The target is a bacterial helix-turn-helix domain-containing protein, or possibly one domain of it.

Target sequence: MPTSILTTDDLYDFKLELLRELKKLLQDKAPTAIKKYLKSAEVMEMLQISPGTLQNLRINGTLPYTKIGGIILYEYEEILRILQENKVAS

Starting nanobody (VHH) binder, numbered sequentially along the chain: QVQLVESGGGLVQAGDSLRLSCAASGRTSGILNMGWFRQAPGKERERVASITRSNGRIDYADSVKGRFTISRDNAKRTLYLQMNTLKPEDTAVYYCAAFNLREGYYWGQGTQVTVSS

Predicted starting complex, target first:
Amino acid sequence: MPTSILTTDDLYDFKLELLRELKKLLQDKAPTAIKKYLKSAEVMEMLQISPGTLQNLRINGTLPYTKIGGIILYEYEEILRILQENKVAS
Amino acid sequence: QVQLVESGGGLVQAGDSLRLSCAASGRTSGILNMGWFRQAPGKERERVASITRSNGRIDYADSVKGRFTISRDNAKRTLYLQMNTLKPEDTAVYYCAAFNLREGYYWGQGTQVTVSS
Repeated sequence: MPTSILTTDDLYDFKLELLRELKKLLQDKAPTAIKKYLKSAEVMEMLQISPGTLQNLRINGTLPYTKIGGIILYEYEEILRILQENKVAS
Repeated sequence: QVQLVESGGGLVQAGDSLRLSCAASGRTSGILNMGWFRQAPGKERERVASITRSNGRIDYADSVKGRFTISRDNAKRTLYLQMNTLKPEDTAVYYCAAFNLREGYYWGQGTQVTVSS
């Protein structure tokens, strides 16, 4: 693999691409409402699960996710659905 | 806890169909996802198909899309995998799996599917 050097221009370009993708996601998914998104650490804390369990939720399809620029985001409403269903099962 | 028992495996020819069944007994509350995994000799266990309980969303591995169909019968507490157009590379032990948020996966004992050319 060739050696890569990260420059200030690379960081700026990444920032612009990230903002562009987030704008597309917001426009496509919620024309009437803004959806709350969470990162993996917040999800693990809310559900009190391990990283391995979170990976299982992604892989088996139980918890949908969006990947933007290497960042994985989860919809808050999906977390609530898991909590509500787990509450009834308890 | 849930107990899972697979059935329907066997030896078939390429191009044939098989239907696997997974009977679930015991407590099924808390199961968020059910599905089928398979493991060929010398390979890692891989997901074949799954159903999420909360919204009914079905997910398939790319290698089986269009050929396999997962379904469930809630009254019978049974999960099915209809496998059409079987290929030798589908040869594996097929496992029924149920995922619980706290306890992880529950697995059946597996059923052998062998597809000869």

All structures and binding outcomes described here are computed rather than measured.

In the first step, the binder is altered by Ser50Lys in CDR2, and its predicted grip on the target loosens. Ser50 hydrogen-bonds to the backbone of target Asn60, whereas the lysine variant cannot be placed reliably on the target. A long, charged side chain probably fits poorly where a small hydroxyl meets the target's main chain. The starting design remains the current lead.

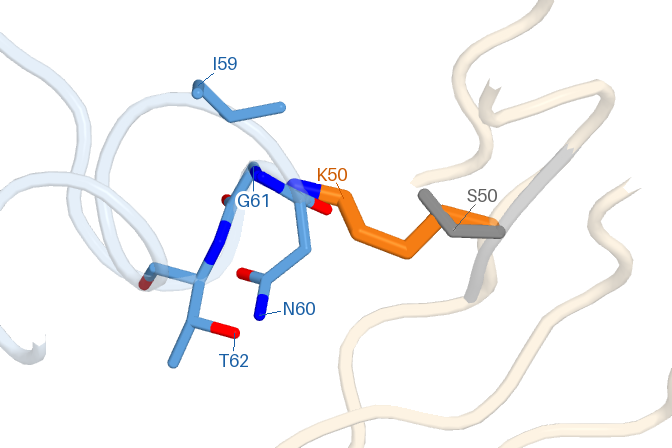
Ser50Lys is laid onto the earlier design's pose near target Ile59 to Thr62, with the old side chain in gray, the new one in orange and target residues in blue. In every panel, a dashed line is a polar contact in that particular model; the text counts only contacts that most of the models share.

Predicted binding by the Asp59Asn variant surpasses that of the current lead. This CDR2 aspartate only grazes target Asn60 and Gly61, and the asparagine grazes Gly61 alone. Such light contacts do not explain the gain, although a neutral amide may be easier than a carboxylate to hold beside the target's loop backbone. The mutation is carried forward.

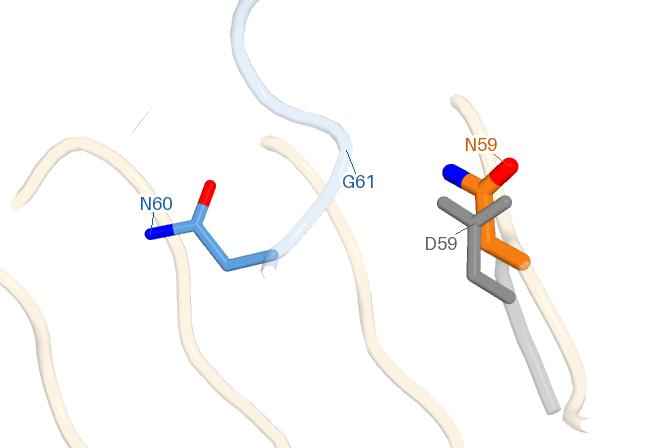
Asp59Asn is shown beside target Asn60 and Gly61.

A variant combining Leu32Met in CDR1 with Phe99Tyr and Glu103Lys in CDR3 is modelled as a better binder than the current lead. Met32 keeps the leucine's contacts with target Thr62 and Glu85 and also reaches Ile82, perhaps because its flexible chain follows the helix surface more closely. Tyr99 rests against target Asn56 and Leu57, as the phenylalanine does, and neither residue at binder position 103 makes a lasting contact. Elsewhere, binder Arg53 loses its packing against target Glu85. This step alone cannot apportion the credit, and all three mutations are kept.

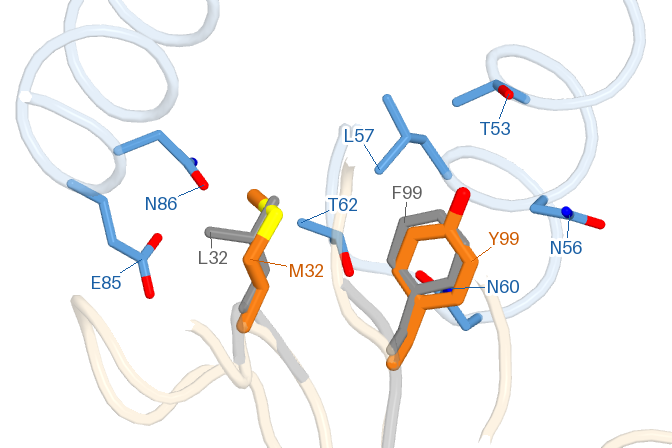
Leu32Met and Phe99Tyr are shown with target residues including Asn56, Leu57, Thr62 and Glu85.

As a result of Arg57Ile in CDR2, much predicted affinity is lost. Arg57 lies against target Pro64 and forms a salt bridge with Glu78, despite the like charge of target Arg81 nearby. The variant has no dependable bound arrangement, which suggests that a short hydrocarbon cannot replace the arginine's reach and charged tip. Arg57 stays.

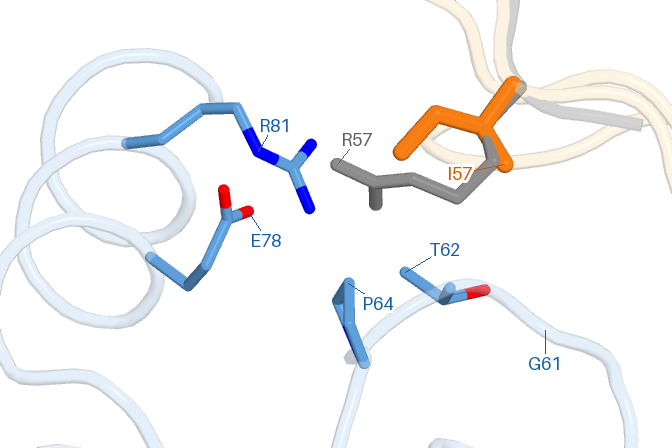
Arg57Ile is shown with target Gly61, Thr62, Pro64, Glu78 and Arg81.

Modelling indicates that Arg102Thr in CDR3 greatly weakens the interface. Arg102 hydrogen-bonds to the backbone of target Leu47 and Gln48, near the end of a helix, where free carbonyls often welcome a positive donor. Threonine makes no persistent contact and is presumably too short to span the gap. Binder Tyr99 gains a contact with target Asn60, but this does not compensate, and the current lead is unchanged.

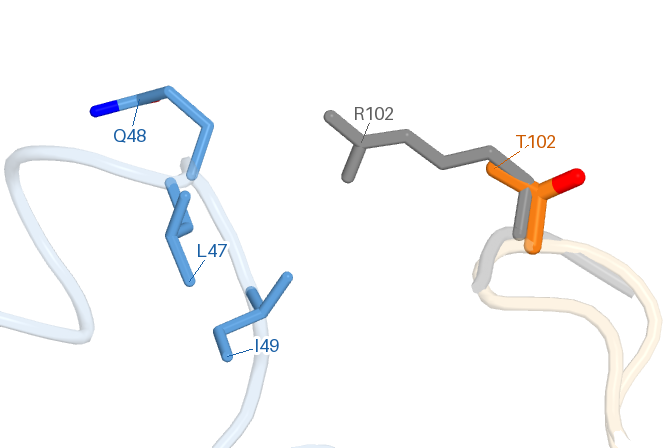
Arg102Thr is shown beside target Leu47, Gln48 and Ile49.

The binder is next altered by Asn59Thr, Tyr99Gln and Arg102Tyr together, and its computed grip loosens sharply. In the current lead, Asn59 brushes target Gly61, Tyr99 covers target Asn56 and Leu57, and Arg102 bonds to the target backbone. No convincing complex emerges for the variant. Losing Arg102 could be enough, given the preceding step, but the three effects cannot be separated. None of the mutations is kept.

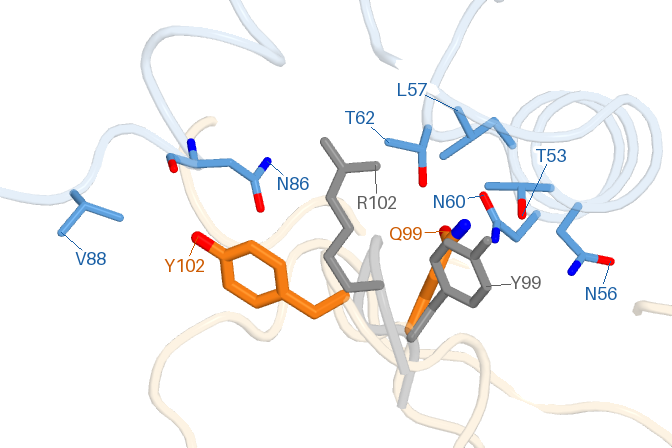
Arg102Tyr and Tyr99Gln are laid onto the earlier design's pose, with target residues including Asn56, Leu57, Asn86 and Val88.

Predicted binding by the variant carrying Arg57Lys, Tyr99Arg and Tyr105Phe trails far behind that of the current lead. Its position on the target is uncertain, so only the old contacts offer clues. Phenylalanine lacks the hydroxyl of CDR3 Tyr105, a residue that hydrogen-bonds to target Asn60 and leans on Asn56. Arg99 brings charge to a site beside the hydrophobic target Leu57, and Lys57 has less reach than arginine toward target Glu78. Any of these may contribute, and all are discarded.

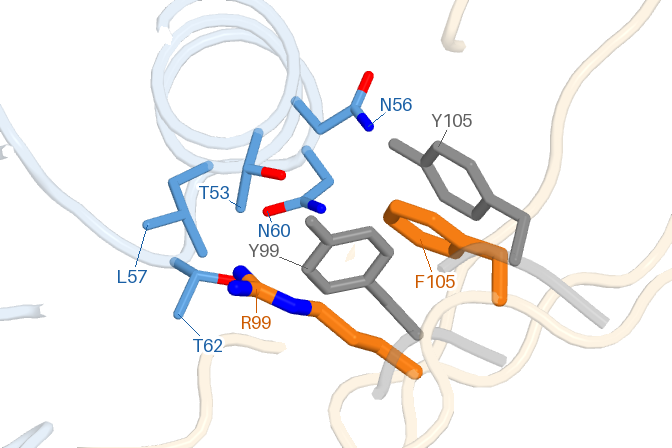
Tyr99Arg and Tyr105Phe are laid onto the earlier design's pose near target Thr53, Asn56, Leu57, Asn60 and Thr62.

The Thr52Val variant is expected to be a better binder than the current lead. Both side chains sit in CDR2 against target Thr62. Thr52 hydrogen-bonds to the backbone of target Gly61 in the starting design, but no longer does so going into this step. Valine has nearly the same shape, so it plausibly preserves the packing without the cost of burying a hydroxyl. Val52 joins the current lead.

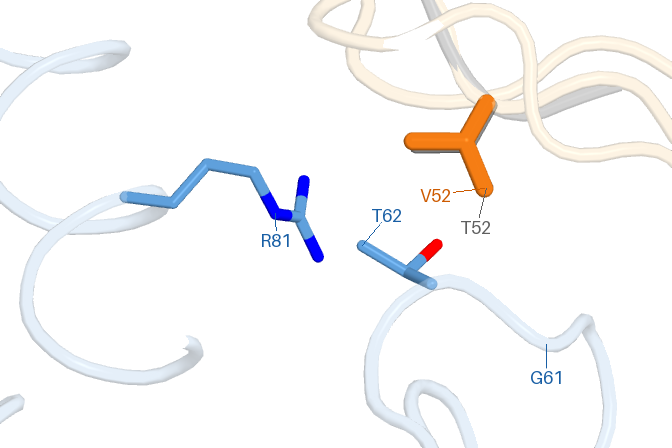
Thr52Val is shown with target Gly61, Thr62 and Arg81.

As a result of Gly30Lys in CDR1, predicted affinity is neither clearly gained nor lost. The glycine has no stable contact with the target, while the lysine hydrogen-bonds to the backbone of target Lys87. A bond made by a flexible side chain at the edge of the site may do little more than replace one with water. The mutation is not adopted.

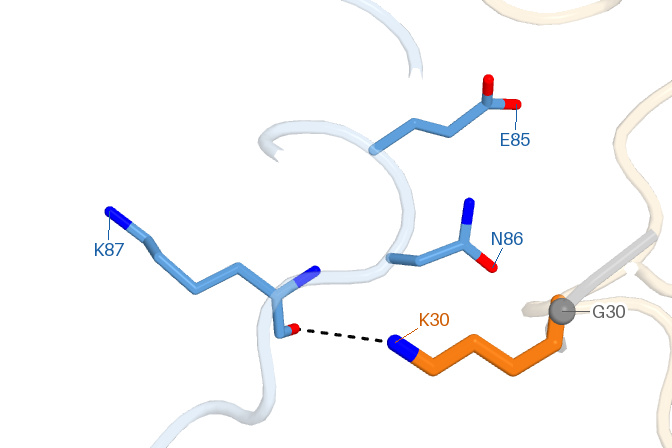
Gly30Lys is shown near target Glu85, Asn86 and Lys87.

According to the model, combining Asn33Ile, Ser54Gly and Arg57Phe severely weakens the interface. In the current lead, Asn33 of CDR1 hydrogen-bonds to target Thr62 and the backbone of Asn60, Ser54 of CDR2 bonds to target Arg81 and Glu85, and Arg57 pairs with target Glu78. The replacements remove all of these polar side-chain groups, and the variant finds no well-defined binding position. No single mutation can be blamed, and the set is dropped.

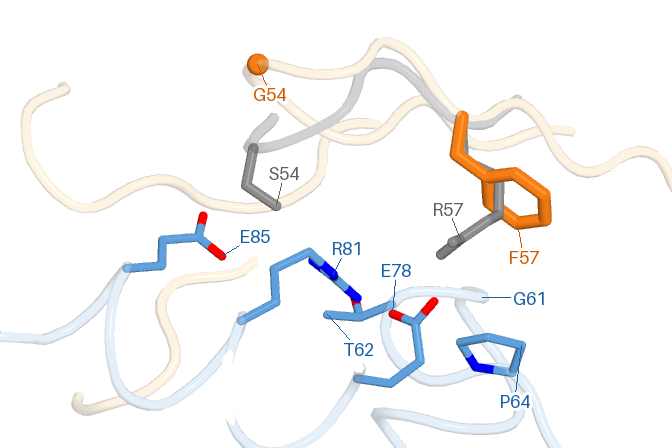
Arg57Phe and Ser54Gly are laid onto the earlier design's pose, with target residues including Pro64, Glu78, Arg81 and Glu85.

When the binder is altered by Asn55Gly in CDR2, its predicted grip becomes far looser. Asn55 rests against target Arg81, and the glycine variant yields no trustworthy complex. Removing the side chain probably forfeits that packing and may also make the loop bearing Ser54 and Arg57 more mobile. Asn55 is retained.

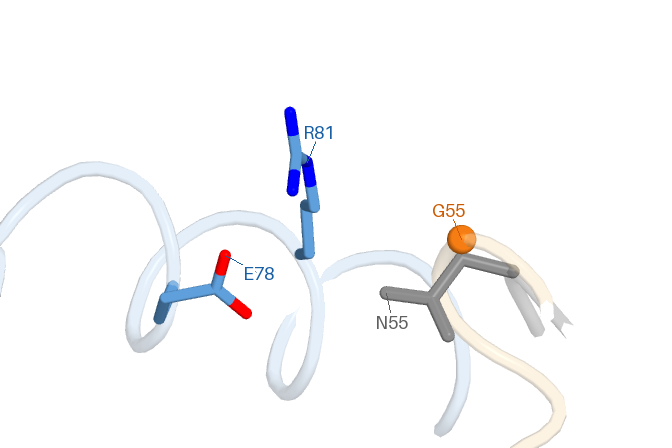
Asn55Gly is shown beside target Glu78 and Arg81.

Computed binding by the Tyr99Leu variant falls far short of that of the current lead. The tyrosine ring lies across Asn56 and Leu57 on a target helix, whereas the leucine variant cannot be positioned with confidence. Hydrophobicity alone thus seems insufficient, and this surface appears to need a broad, flat ring. The current lead keeps Tyr99.

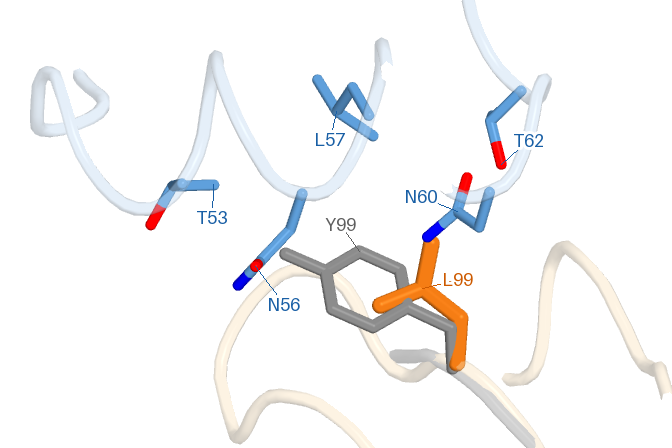
Tyr99Leu is laid onto the earlier design's pose near target Thr53, Asn56, Leu57, Asn60 and Thr62.

The Ser29Pro variant is predicted to be about as good a binder as the current lead. Neither residue at this CDR1 position engages the target consistently, and the loop apparently tolerates proline's restricted backbone without profiting from it. Ser29 stays.

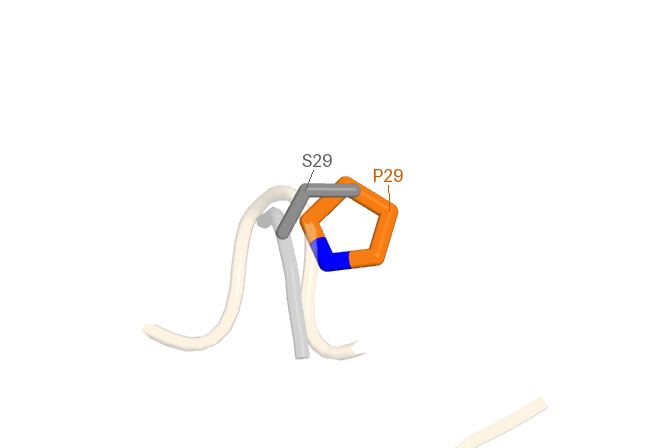
Ser29Pro is shown with no target residue close enough to be drawn.

As a result of Ser54Val, modelled affinity toward the target is reduced. Serine both packs against and hydrogen-bonds to target Arg81 and Glu85, while valine keeps only the packing. In contrast to position 52, the hydroxyl removed here has charged partners on the target, which likely explains the cost. The mutation is rejected.

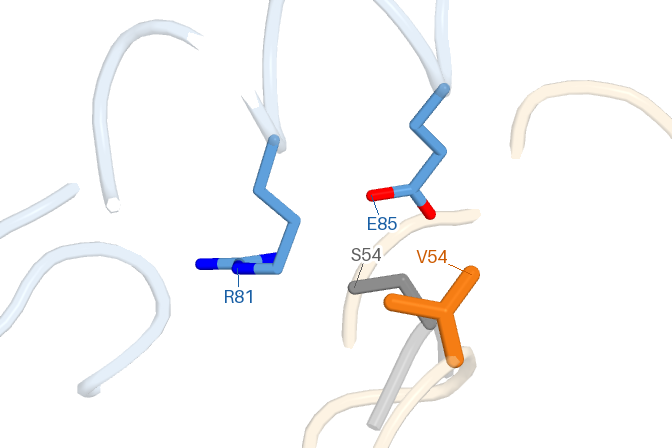
Ser54Val is shown with target Arg81 and Glu85.

The model indicates that Tyr99Phe, a return to the starting residue, weakens the interface. Either ring contacts target Asn56 and Leu57, but with phenylalanine, binder Ser54 loses its packing against target Arg81. This step isolates one of the three mutations adopted together and supports a contribution from tyrosine in the current lead. Its hydroxyl shows no hydrogen bond to the target, so the reason is unclear, though it may subtly affect how the binder sits. Tyr99 is kept.

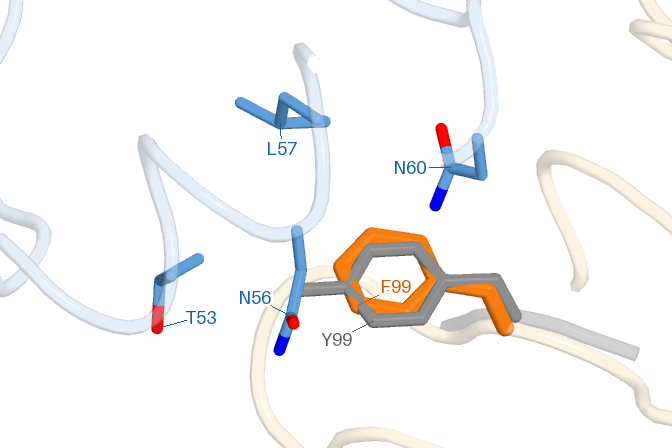
Tyr99Phe is shown with target Thr53, Asn56, Leu57 and Asn60.

Predicted binding by the Arg53Asn variant resembles that of the current lead. Although this CDR2 arginine forms a salt bridge with target Glu85 in the starting design, it now only skims that residue, as does the asparagine. There seems to be little left to lose here, and the mutation is not taken up.

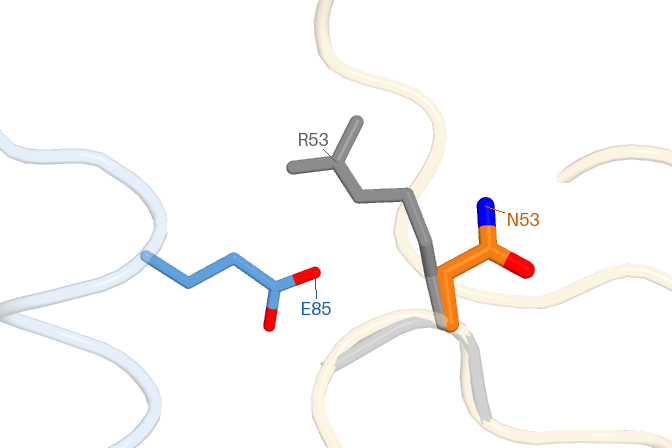
Arg53Asn is shown beside target Glu85.

The best design overall carries Leu32Met, Thr52Val, Asp59Asn, Phe99Tyr and Glu103Lys. It is predicted to bind far better than the starting design, and its interface is modelled with confidence.

Final sequence: QVQLVESGGGLVQAGDSLRLSCAASGRTSGIMNMGWFRQAPGKERERVASIVRSNGRINYADSVKGRFTISRDNAKRTLYLQMNTLKPEDTAVYYCAAYNLRKGYYWGQGTQVTVSS

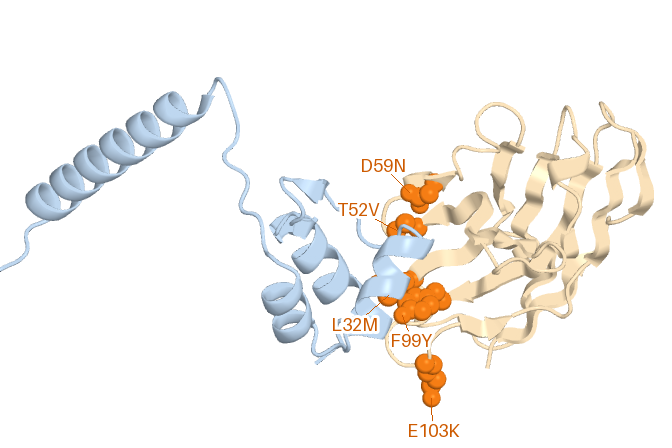
The whole final complex is shown with the target in pale blue, the binder in pale orange and the side chains that differ from the start as orange spheres.

The predictions favor a binder that holds the target's Asn60 to Pro64 stretch and its flanking helices with all three CDRs. At the center, they favor compact polar residues, binder Asn33 and Ser50, bonding to the backbone of target Asn60, with a nonpolar Val52 against target Thr62 and a neutral Asn59 against target Gly61. Binder Met32 extends this patch to target Ile82, though its benefit is not tested alone. Along the charged helix bearing target Glu78, Arg81 and Glu85, the preferred binder residues are Arg57 for its salt bridge, Asn55 for packing and Ser54 for its hydrogen bonds.

In CDR3, the predictions favor an aromatic ring at position 99, tyrosine above phenylalanine, over target Asn56 and Leu57, and the long Arg102 reaching the backbone of target Leu47 and Gln48. Binder Leu101, against target Ile49, Leu57 and Asn86, and binder Tyr105, bonded to target Asn60, complete the modelled surface, although, like Asn33, neither is varied on its own. The predictions argue against a long, charged residue at binder position 50, short replacements for Arg57 or Arg102, glycine at 55, and loss of the hydroxyl at 54 or the ring at 99. The mutations tried at positions 29, 30 and 53 make little predicted difference, even when one adds a hydrogen bond.